# Reworking a Nanobody Against the Aspartate Carbamoyltransferase Regulatory Chain

The target is the bacterial aspartate carbamoyltransferase regulatory chain, possibly a single domain of it, and the binder is a nanobody. Both chains are numbered sequentially from their first residue.

Target sequence: MLEVTSIRKGIVLDHISSGNGLKIFNKLMLDRVDYPVVLLMNVSSKQMGRKDIIKIENNIDIDLDFLGLIDHHITVNVIEDNKIVSKKKVEIPKKVKGIFSCHNPRCITNFDDYVKPTFHLVSEKTLEYKCSYCEEITKYKL

Starting nanobody sequence: EVQLVESGGGLVQAGGSLRLSCVASGITISDRAMAWYRQPPGNERDWVATIGVFIKIYADSVKGRFTVSRDNAKNTLYLQMNSLEPEDTATYYCWDFDSGIWGQGTLVTVSS

Folding the sequences together gives this model.
């Protein structure tokens, strides 16, 4: 069993679906922070069978809508003085603003930088969203 | 050609606020990591804050007082500095991780 000691202060992203950890690591650009970061891949999980884990030795501000969009199983644990002081399971966001662009080339959000793309959830099963401006259906992909 | 131009520095009394700007050209800042660094007089360049697409992270010495942000339409990176202390006196630089390019810097002087 592969174990890493707990961190004194920071963030632990737990219950990441196996295979998503590296993708999340890259999208959060964690190779560019000046703090220790640990990525554990494909470790045992009672809840999921297998999971990935990311540990970050700093209290960074992470876009929770991004996490929920990618993997709503994720639990965000805030650690202080070697203790979990906050534990939150992310949710699939019902509304997403500014995270990804609309794939319709004629959508106004692709021409006017002051108009941020906005999407509303239409299917939790397929993680499909409807653009608020052009009504096209789209899906965020890692 | 990648170019980063900082502005907004100046003289301010302790407890005051300043907002620094870094205008980028030759790159689009919206999809990359950018950072602020500072170099106190006679000292090495110290990291201040990093902004990625989905994260922000701060040095402990500035957390709660400084806020990094960007305006993608203006291709501009910002550093809002509140509750300034004399120890914040430095030349402030913006940095683009992908190109490795620094700006020329803008001087902030905090008087006691």
């Amino acid at each position: 069993m592969l174990e890493v000691t707990s961190i004194r202060k920071g963030i632990v992203l737990d219950h990441i679906s196996s295979g998503n950890g590296l993708k999340i690591f890259n999208k959060l650009m964690l190779d560019r922070v000046d703090y220790p970061v640990v990525l554990l891949m494909n470790v045992s999980s009672k809840q999921m069978g297998r999971k990935d884990i990311i540990k970050i030795e700093n209290n960074i501000d992470i876009d929770l809508d991004f996490l929920g969009l990618i993997d709503h199983h994720i639990t965000v644990n805030v650690i202080e003085d070697n203790k979990i002081v906050s534990k939150k399971k992310v949710e699939i966001p019902k509304k997403v603003k500014g995270i990804f662009s609309c794939h319709n080339p004629r959508c106004i959000t692709n021409f006017d930088d002051y108009v941020k793309p906005t999407f509303h959830l239409v299917s939790e099963k397929t993680l499909e969203y409807k653009c608020s401006y052009c009504e096209e259906i789209t899906k965020y992909k890692l | 050609e990648v170019q980063l131009v900082e502005s907004g520095g100046g003289l301010v009394q302790a407890g005051g606020s300043l907002r620094l700007s870094c205008v980028a050209s030759g790159i689009t800042i919206s999809d990359r990591a950018m950072a602020w660094y500072r170099q106190p007089p006679g000292n090495e360049r110290d990291w201040v804050a990093t902004i990625g697409v989905f994260i922000k992270i701060y040095a402990d010495s500035v957390k709660g007082r400084f806020t990094v942000s960007r305006d993608n339409a203006k291709n501009t990176l910002y550093l809002q500095m509140n509750s300034l202390e004399p120890e914040d006196t430095a030349t402030y630089y913006c940095w683009d991780f992908d190109s490795g390019i620094w700006g020329q810097g803008t001087l902030v002087t905090v008087s006691s």

Every structure and every change in binding described here was computed by a model from predicted interfaces; none was measured.

## I55F, K56V, I57N and F97Y

The mutant carried I55F, K56V and I57N in CDR2 and F97Y in CDR3. On this binder, the edits were predicted to bind the target more tightly than the parent sequence. Ile55 had packed against target Leu28 and Ile62; Phe55 covered target Leu28, Met29 and Ile60, and its larger aromatic surface may have helped. Asn57 gained a hydrogen bond to target Tyr35, while residue 56 kept its backbone pairing with target Asp61. Tyr97 held target Arg32 and added Met29. No edit was tested alone. All four were carried forward into the new parent sequence.

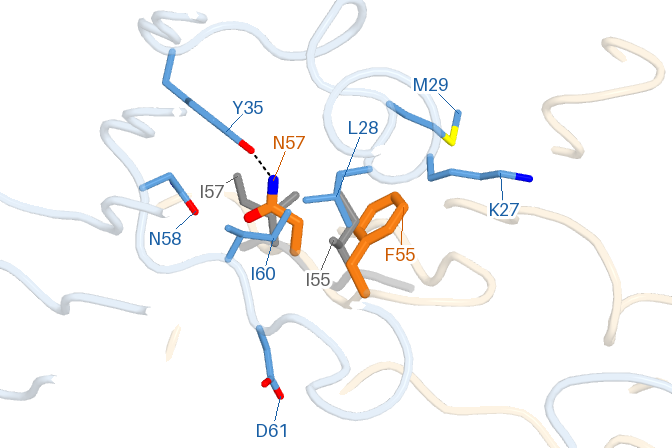
I55F and I57N, with the old side chains in gray, the new ones in orange and target residues including Leu28, Met29, Tyr35 and Ile60 in blue. These views use one predicted model apiece and draw its polar contacts as dashes; only those that persist from model to model count as bonds in the text.

## F54S, N57Q, Y58E and Y97D

With F54S, N57Q and Y58E in CDR2 and Y97D in CDR3, the binder was predicted to underperform the parent sequence by a wide margin. In the parent, Phe54 lay against target Lys27, Phe66, Ile99 and Leu142, and its backbone paired with target Asp63. The model found no reliable placement for the mutant, so its new contacts cannot be read. Small, polar serine probably could not replace the aromatic surface of Phe54, though the other edits may share the blame. The parent sequence was kept.

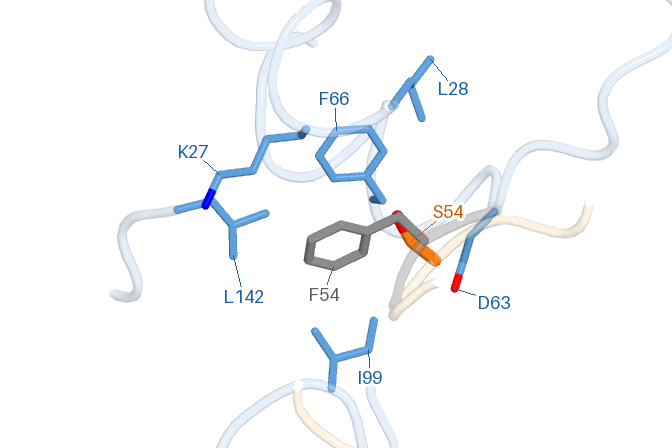
F54S, with the mutant laid onto the parent's pose, beside target Lys27, Asp63, Phe66, Ile99 and Leu142.

## F54G and N57I

Think of F54G and N57I, both in CDR2, as a large predicted downgrade to binding. Glycine has no side chain to cover the target's Lys27, Phe66, Ile99 and Leu142, which is a likely part of the cost. Isoleucine at 57 also could not make the side-chain hydrogen bond that Asn57 had made to target Tyr35. Again the model gave no dependable pose, and the two effects cannot be separated. The parent was unchanged.

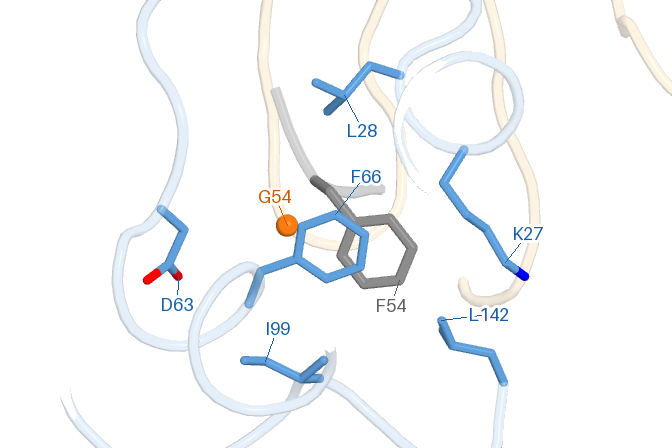
F54G, shown with target Lys27, Leu28, Asp63, Phe66, Ile99 and Leu142.

## F55I, N57Y, Y58F and Y97L

The predicted binding outcome for F55I, N57Y and Y58F in CDR2 with Y97L in CDR3, taking the parent sequence as the point of comparison, was a heavy loss. Phe55 had packed on target Leu28, Met29 and Ile60, and Tyr97 on target Met29 and Arg32. Both edits gave up an aromatic ring, which may have weakened those contacts. Tyr58 had only grazed target Asn58. The mutant's own placement was too uncertain to interpret, and the parent stayed in use.

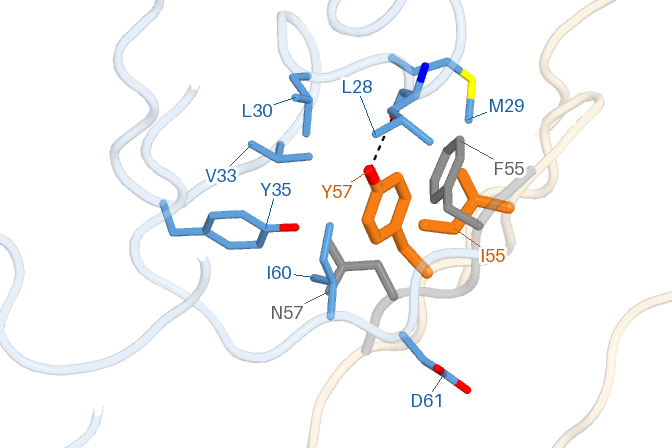
F55I and N57Y, shown with target residues including Leu28, Met29, Tyr35 and Ile60.

## F55W, N57Y, Y58H and Y97W

The set of F55W, N57Y and Y58H in CDR2 and Y97W in CDR3 is worth a look, because it was predicted to impair binding to the target severely. Here aromatic character was kept at 55 and 97. Asn57, which had bonded to target Tyr35 and packed on target Ile60, was replaced by a much bulkier tyrosine, a possible source of crowding. With no trustworthy pose to inspect, that remains a guess, and the parent sequence stood.

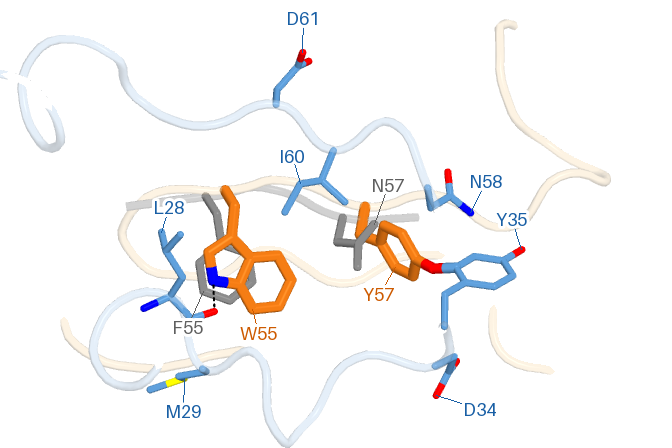
F55W and N57Y, shown with target residues including Leu28, Met29, Tyr35, Asn58 and Ile60.

## F54M and Y97M

F54M in CDR2 and Y97M in CDR3 made predicted binding much weaker. This time the pose could be read. Met54 still paired through its backbone with target Asp63 and packed on target Lys27, Leu28, Phe66, Leu67 and Ile70. Met97 kept target Met29 and Arg32. Binder Val53 even gained target Phe66, while Phe55 lost Ile60. Such contacts do not account for so large a drop; the loss of both aromatic rings may contribute. The parent was retained.

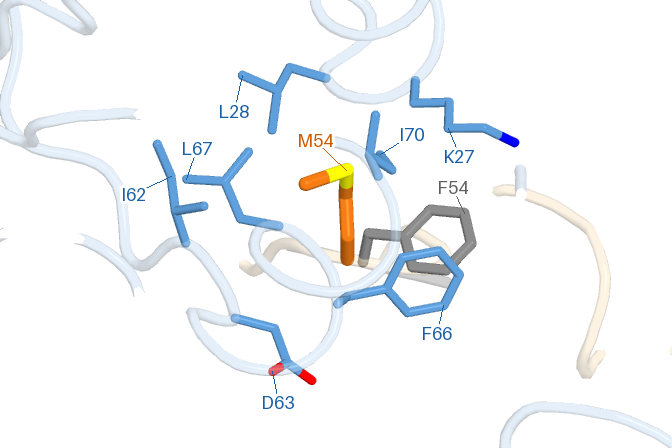
F54M, shown with target residues including Lys27, Leu28, Asp63, Phe66, Leu67 and Ile70.

## V53P, F55I, Y97F and G100R

On this binder, V53P and F55I in CDR2 with Y97F and G100R in CDR3 were predicted to bind the target far more loosely. Ile55 kept target Leu28 and Ile60 but lost Met29, whereas Phe97 held both target Met29 and Arg32. Pro53 merely brushed target Asp63, and Arg100, like Gly100, found no lasting partner. The contacts leave most of the loss unexplained; proline's rigidity within the loop is one possible cause. The parent sequence remained the reference.

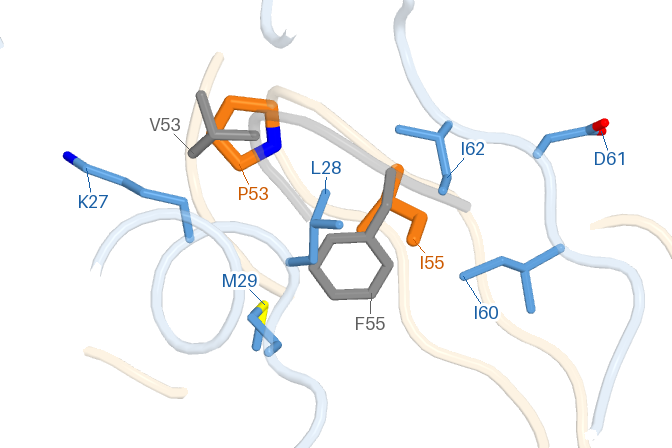
V53P and F55I, shown with target residues including Leu28, Met29, Ile60 and Asp61.

## F54Y, F55V, N57G and Y97W

With F54Y, F55V and N57G in CDR2 and Y97W in CDR3, the binder was predicted to match the parent sequence closely. Tyr54 kept an aromatic ring on target Phe66 and the backbone pairing with target Asp63. Val55 held target Leu28 and Ile60, Gly57 hardly met target Asn58 and Ile60, and Trp97 made a side-chain hydrogen bond to the backbone of target Arg32. The binder also shifted on the target, bringing its Tyr37 into a hydrogen bond with target Asp34. New contacts may have offset lost ones. The edits were not carried forward.

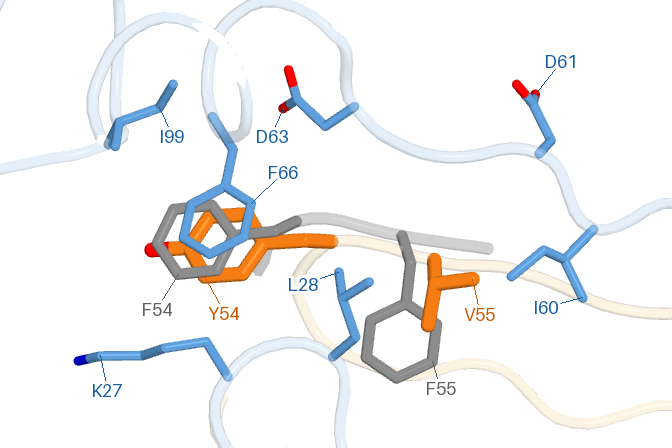
F54Y and F55V, shown with target residues including Leu28, Ile60, Asp63 and Phe66.

## F55L, Y58K, W95Y and Y97F

Think of F55L and Y58K in CDR2 with W95Y and Y97F in CDR3 as a large predicted downgrade to binding. Leucine is nonpolar but lacks the ring with which Phe55 had covered target Leu28, Met29 and Ile60. That alone is a weak explanation, since valine at 55 had just held level in other company. Trp95 had only skimmed target Arg32. No firm pose emerged, so the cause stays open, and the parent was kept.

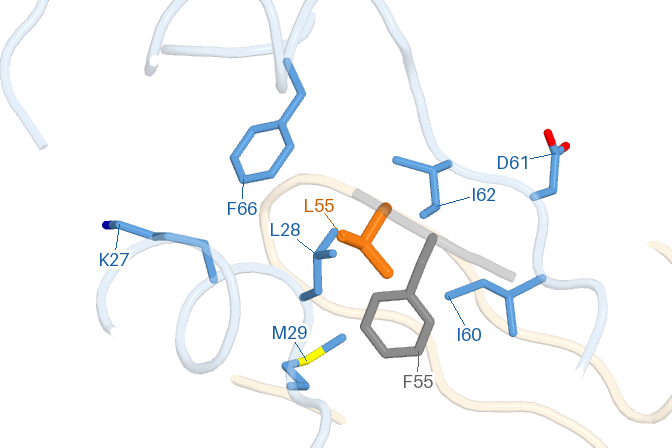
F55L, shown with target residues including Leu28, Met29, Ile60 and Ile62.

## A33D and Y97I

The predicted binding outcome for A33D in CDR1 and Y97I in CDR3, against the parent sequence, was a severe loss. Asp33 still packed on target Met29, as Ala33 had, but a charged group beside that nonpolar side chain is a plausible cost. Ile97 kept target Met29 and lost Arg32. Binder Trp47 gained target Asp34 and Tyr35, and Asp60 gained a hydrogen bond to target Asn58, yet neither made up the difference. The parent stayed in place.

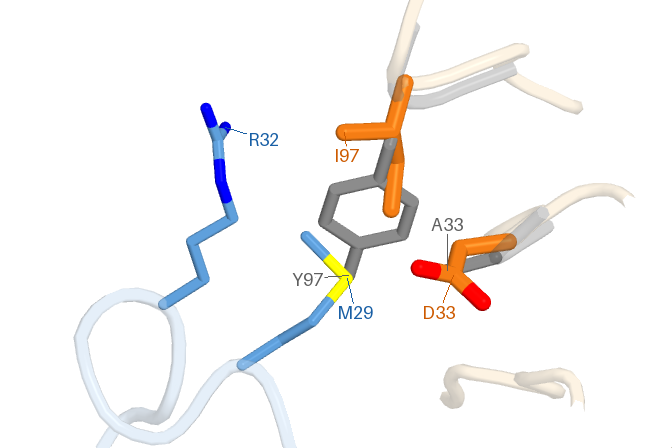
A33D and Y97I, shown with target Met29 and Arg32.

## F55A and Y97F

The pair F55A in CDR2 and Y97F in CDR3 is worth a look, because it was predicted to impair binding to the target badly. Phe55 had covered target Leu28, Met29 and Ile60. Alanine offers far less nonpolar surface, which probably hurt. Phe97 differs from Tyr97 only by lacking the hydroxyl group. The mutant had no settled pose, so the contacts cannot divide the loss between the edits. The parent sequence was retained.

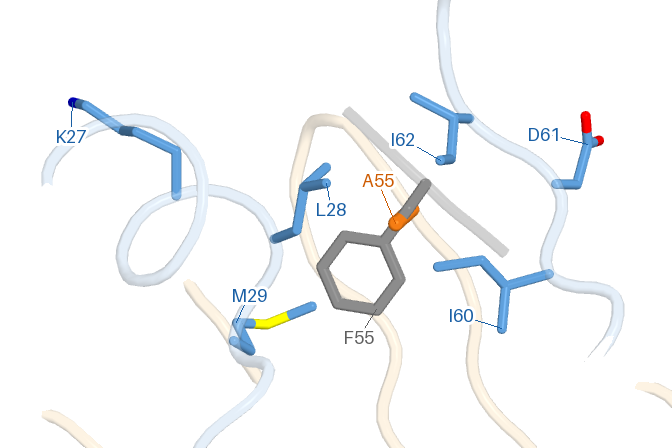
F55A, shown with target residues including Leu28, Met29, Ile60 and Ile62.

## N57S and Y97F

N57S in CDR2 and Y97F in CDR3 made predicted binding stronger. Ser57 kept target Ile60 but gave up the hydrogen bond to target Tyr35; binder Trp47 packed on that tyrosine instead. Tyr58 gained a hydrogen bond from its backbone to target Asn58. Phe97 held the same target Met29 and Arg32 as Tyr97. The smaller serine may have let the neighboring residues settle better, though the two edits were not separated. Both were carried forward into a new parent sequence.

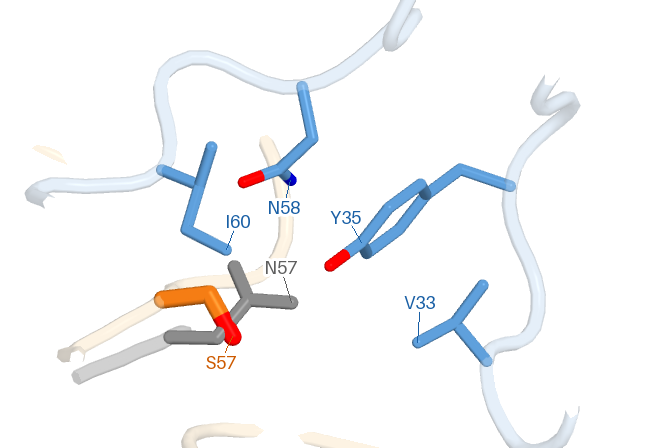
N57S, shown with target Val33, Tyr35, Asn58 and Ile60.

## Y58H and F97Y

On this binder, Y58H in CDR2 and F97Y in CDR3 were predicted to bind the target more tightly. His58 kept the backbone hydrogen bond to target Asn58, and Tyr97 kept target Met29 and Arg32. Binder Lys63 exchanged its hydrogen bond to the backbone of target Asn59 for packing against that residue. So little changed that the contacts do not explain the gain. Both edits were carried forward, giving a parent with His58 and Tyr97.

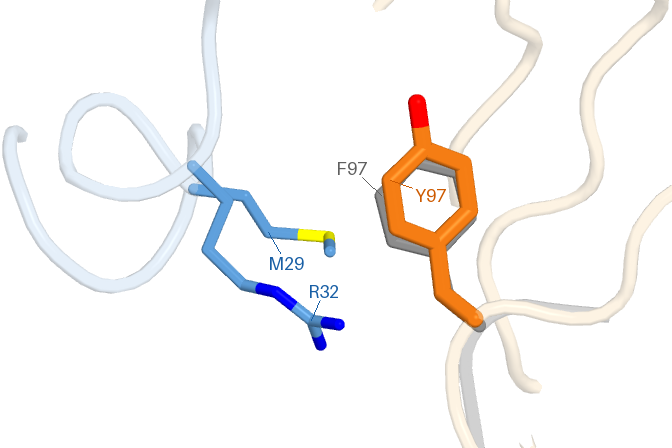
F97Y, shown with target Met29 and Arg32.

## A33R and S57N

With A33R in CDR1 and S57N in CDR2, the binder was predicted to underperform the parent sequence by a wide margin. Arg33 packed on target Met29 and Arg32 and made a side-chain hydrogen bond to the backbone of Arg32, but placing like charges together probably carried a cost. Asn57 bonded to target Asn58 and kept Ile60. The binder shifted, and Phe55 lost target Met29 and Ile60. Asn57 had served in an earlier parent, but neither edit was isolated here. The parent was unchanged.

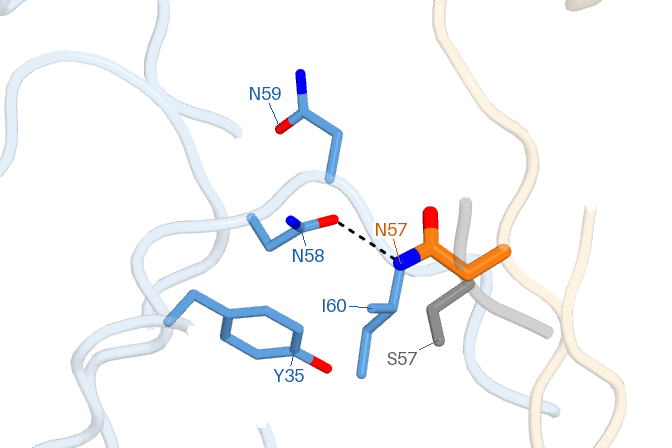
S57N, shown with target Tyr35, Asn58, Asn59 and Ile60.

## F54W and V56K

Think of F54W and V56K, both in CDR2, as a neutral pair of edits for predicted binding. Trp54 kept target Lys27 and Phe66, added Asp63, Ile99 and Leu142, and preserved the backbone pairing with Asp63. Lys56 likewise kept its backbone pairing with target Asp61. The aromatic ring retained at 54 may explain why binding held, although the wider packing brought no clear benefit. The edits were not adopted.

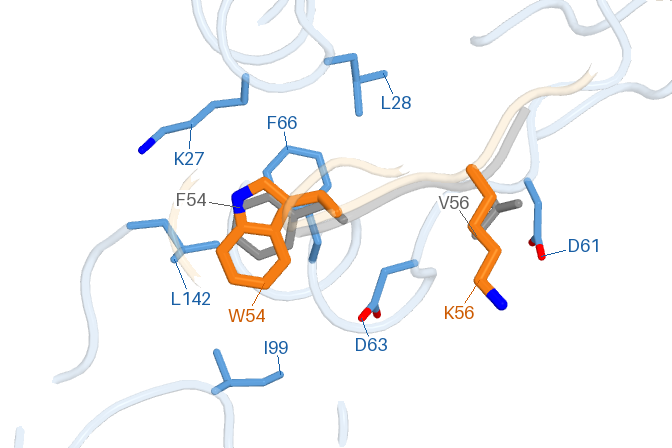
F54W and V56K, shown with target residues including Lys27, Asp61, Asp63, Phe66 and Leu142.

## S57G and Y97R

The predicted binding outcome for S57G in CDR2 and Y97R in CDR3, with the parent sequence as the comparison, was a severe loss. Arg97 still packed on target Met29, but its positive charge now sat close to target Arg32, and repulsion is a likely contributor. Gly57 scarcely reached target Ile60, and Phe55 lost that residue too. New contacts from binder Trp47, Thr50 and Asp60 did not compensate. The parent was kept.

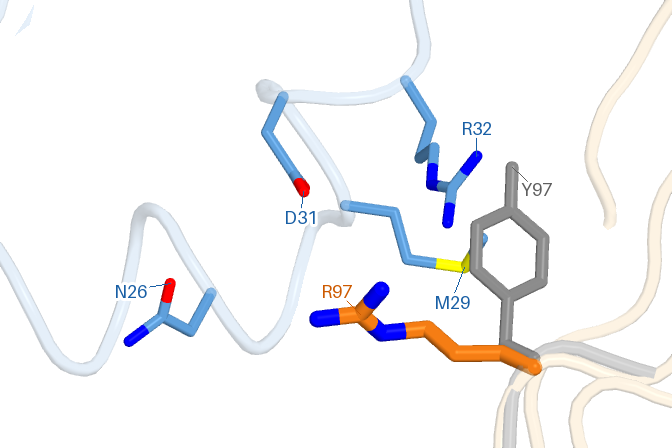
Y97R, with the parent binder laid onto the mutant's pose, beside target Asn26, Met29, Asp31 and Arg32.

## F55I and V56I

The pair F55I and V56I, both in CDR2, is worth a look, because it was predicted to impair binding to the target, plainly but less drastically than many other mutants. Ile55 traded target Met29 for Ile62, and Ile56 kept its backbone pairing with target Asp61. Phe54 lost target Lys27, and Ala33 and Tyr97 both lost Met29. Losing the ring at 55 may matter, but the contacts do not settle it. The parent sequence stood.

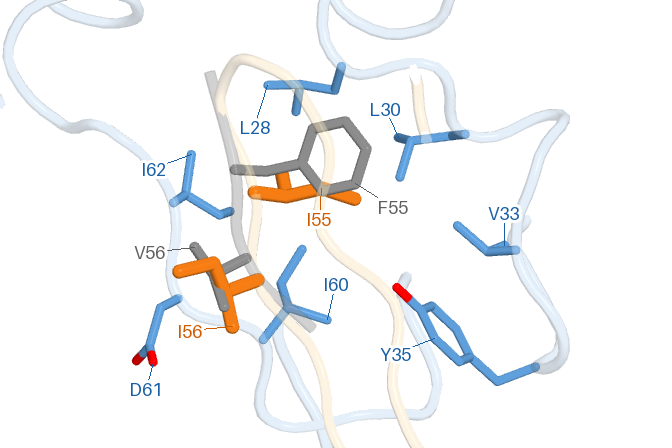
F55I and V56I, shown with target residues including Leu28, Ile60, Asp61 and Ile62.

## The best design

The best design overall was the parent sequence formed by Y58H and F97Y. Relative to the start it carries I55F, K56V, I57S, Y58H and F97Y, and it was predicted to bind far better, through an interface the model placed with confidence.

Best nanobody sequence: EVQLVESGGGLVQAGGSLRLSCVASGITISDRAMAWYRQPPGNERDWVATIGVFFVSHADSVKGRFTVSRDNAKNTLYLQMNSLEPEDTATYYCWDYDSGIWGQGTLVTVSS

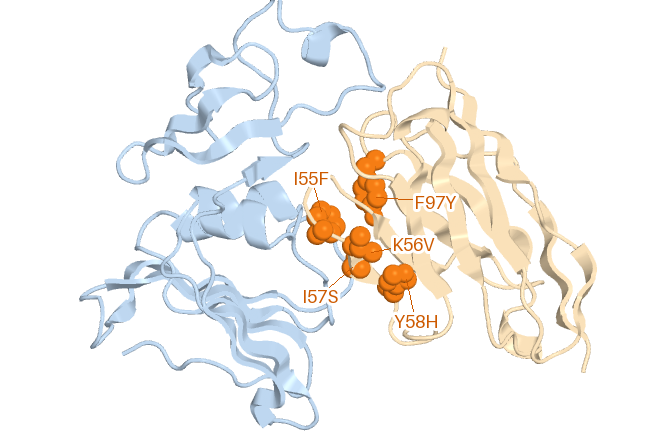
The whole complex, with the target in pale blue, the binder in pale orange and the side chains that differ from the start as orange spheres.

## What this target wants from a binder

The predictions favor a CDR2 that lays aromatic side chains on the target while its backbone pairs with target Asp61 and Asp63. Position 54 calls for an aromatic residue: phenylalanine, tyrosine and tryptophan all held up, while serine, glycine and methionine appeared only in heavy losses. Position 55 favors phenylalanine over target Leu28, Met29 and Ile60. Valine was tolerated once, but isoleucine, leucine, alanine and tryptophan came only with losses.

Position 56 works mainly through its backbone, and its side chain seems less critical, since valine and lysine both served. Position 57 favors small serine. Asparagine and glycine gave mixed results, and glutamine, isoleucine and tyrosine are better avoided. At 58, histidine is favored in the best design, although it also appeared in a failed combination.

In CDR3, position 97 favors tyrosine or phenylalanine against target Met29 and Arg32. Tryptophan was mixed, and aspartate, arginine, leucine, isoleucine and methionine all accompanied large losses. In CDR1, position 33 is best left as alanine, as both charged replacements fared badly.

These lessons keep some doubt, because edits were always tested in combination. Contacts were also an imperfect guide: some mutants kept most of theirs and still lost much of their predicted binding.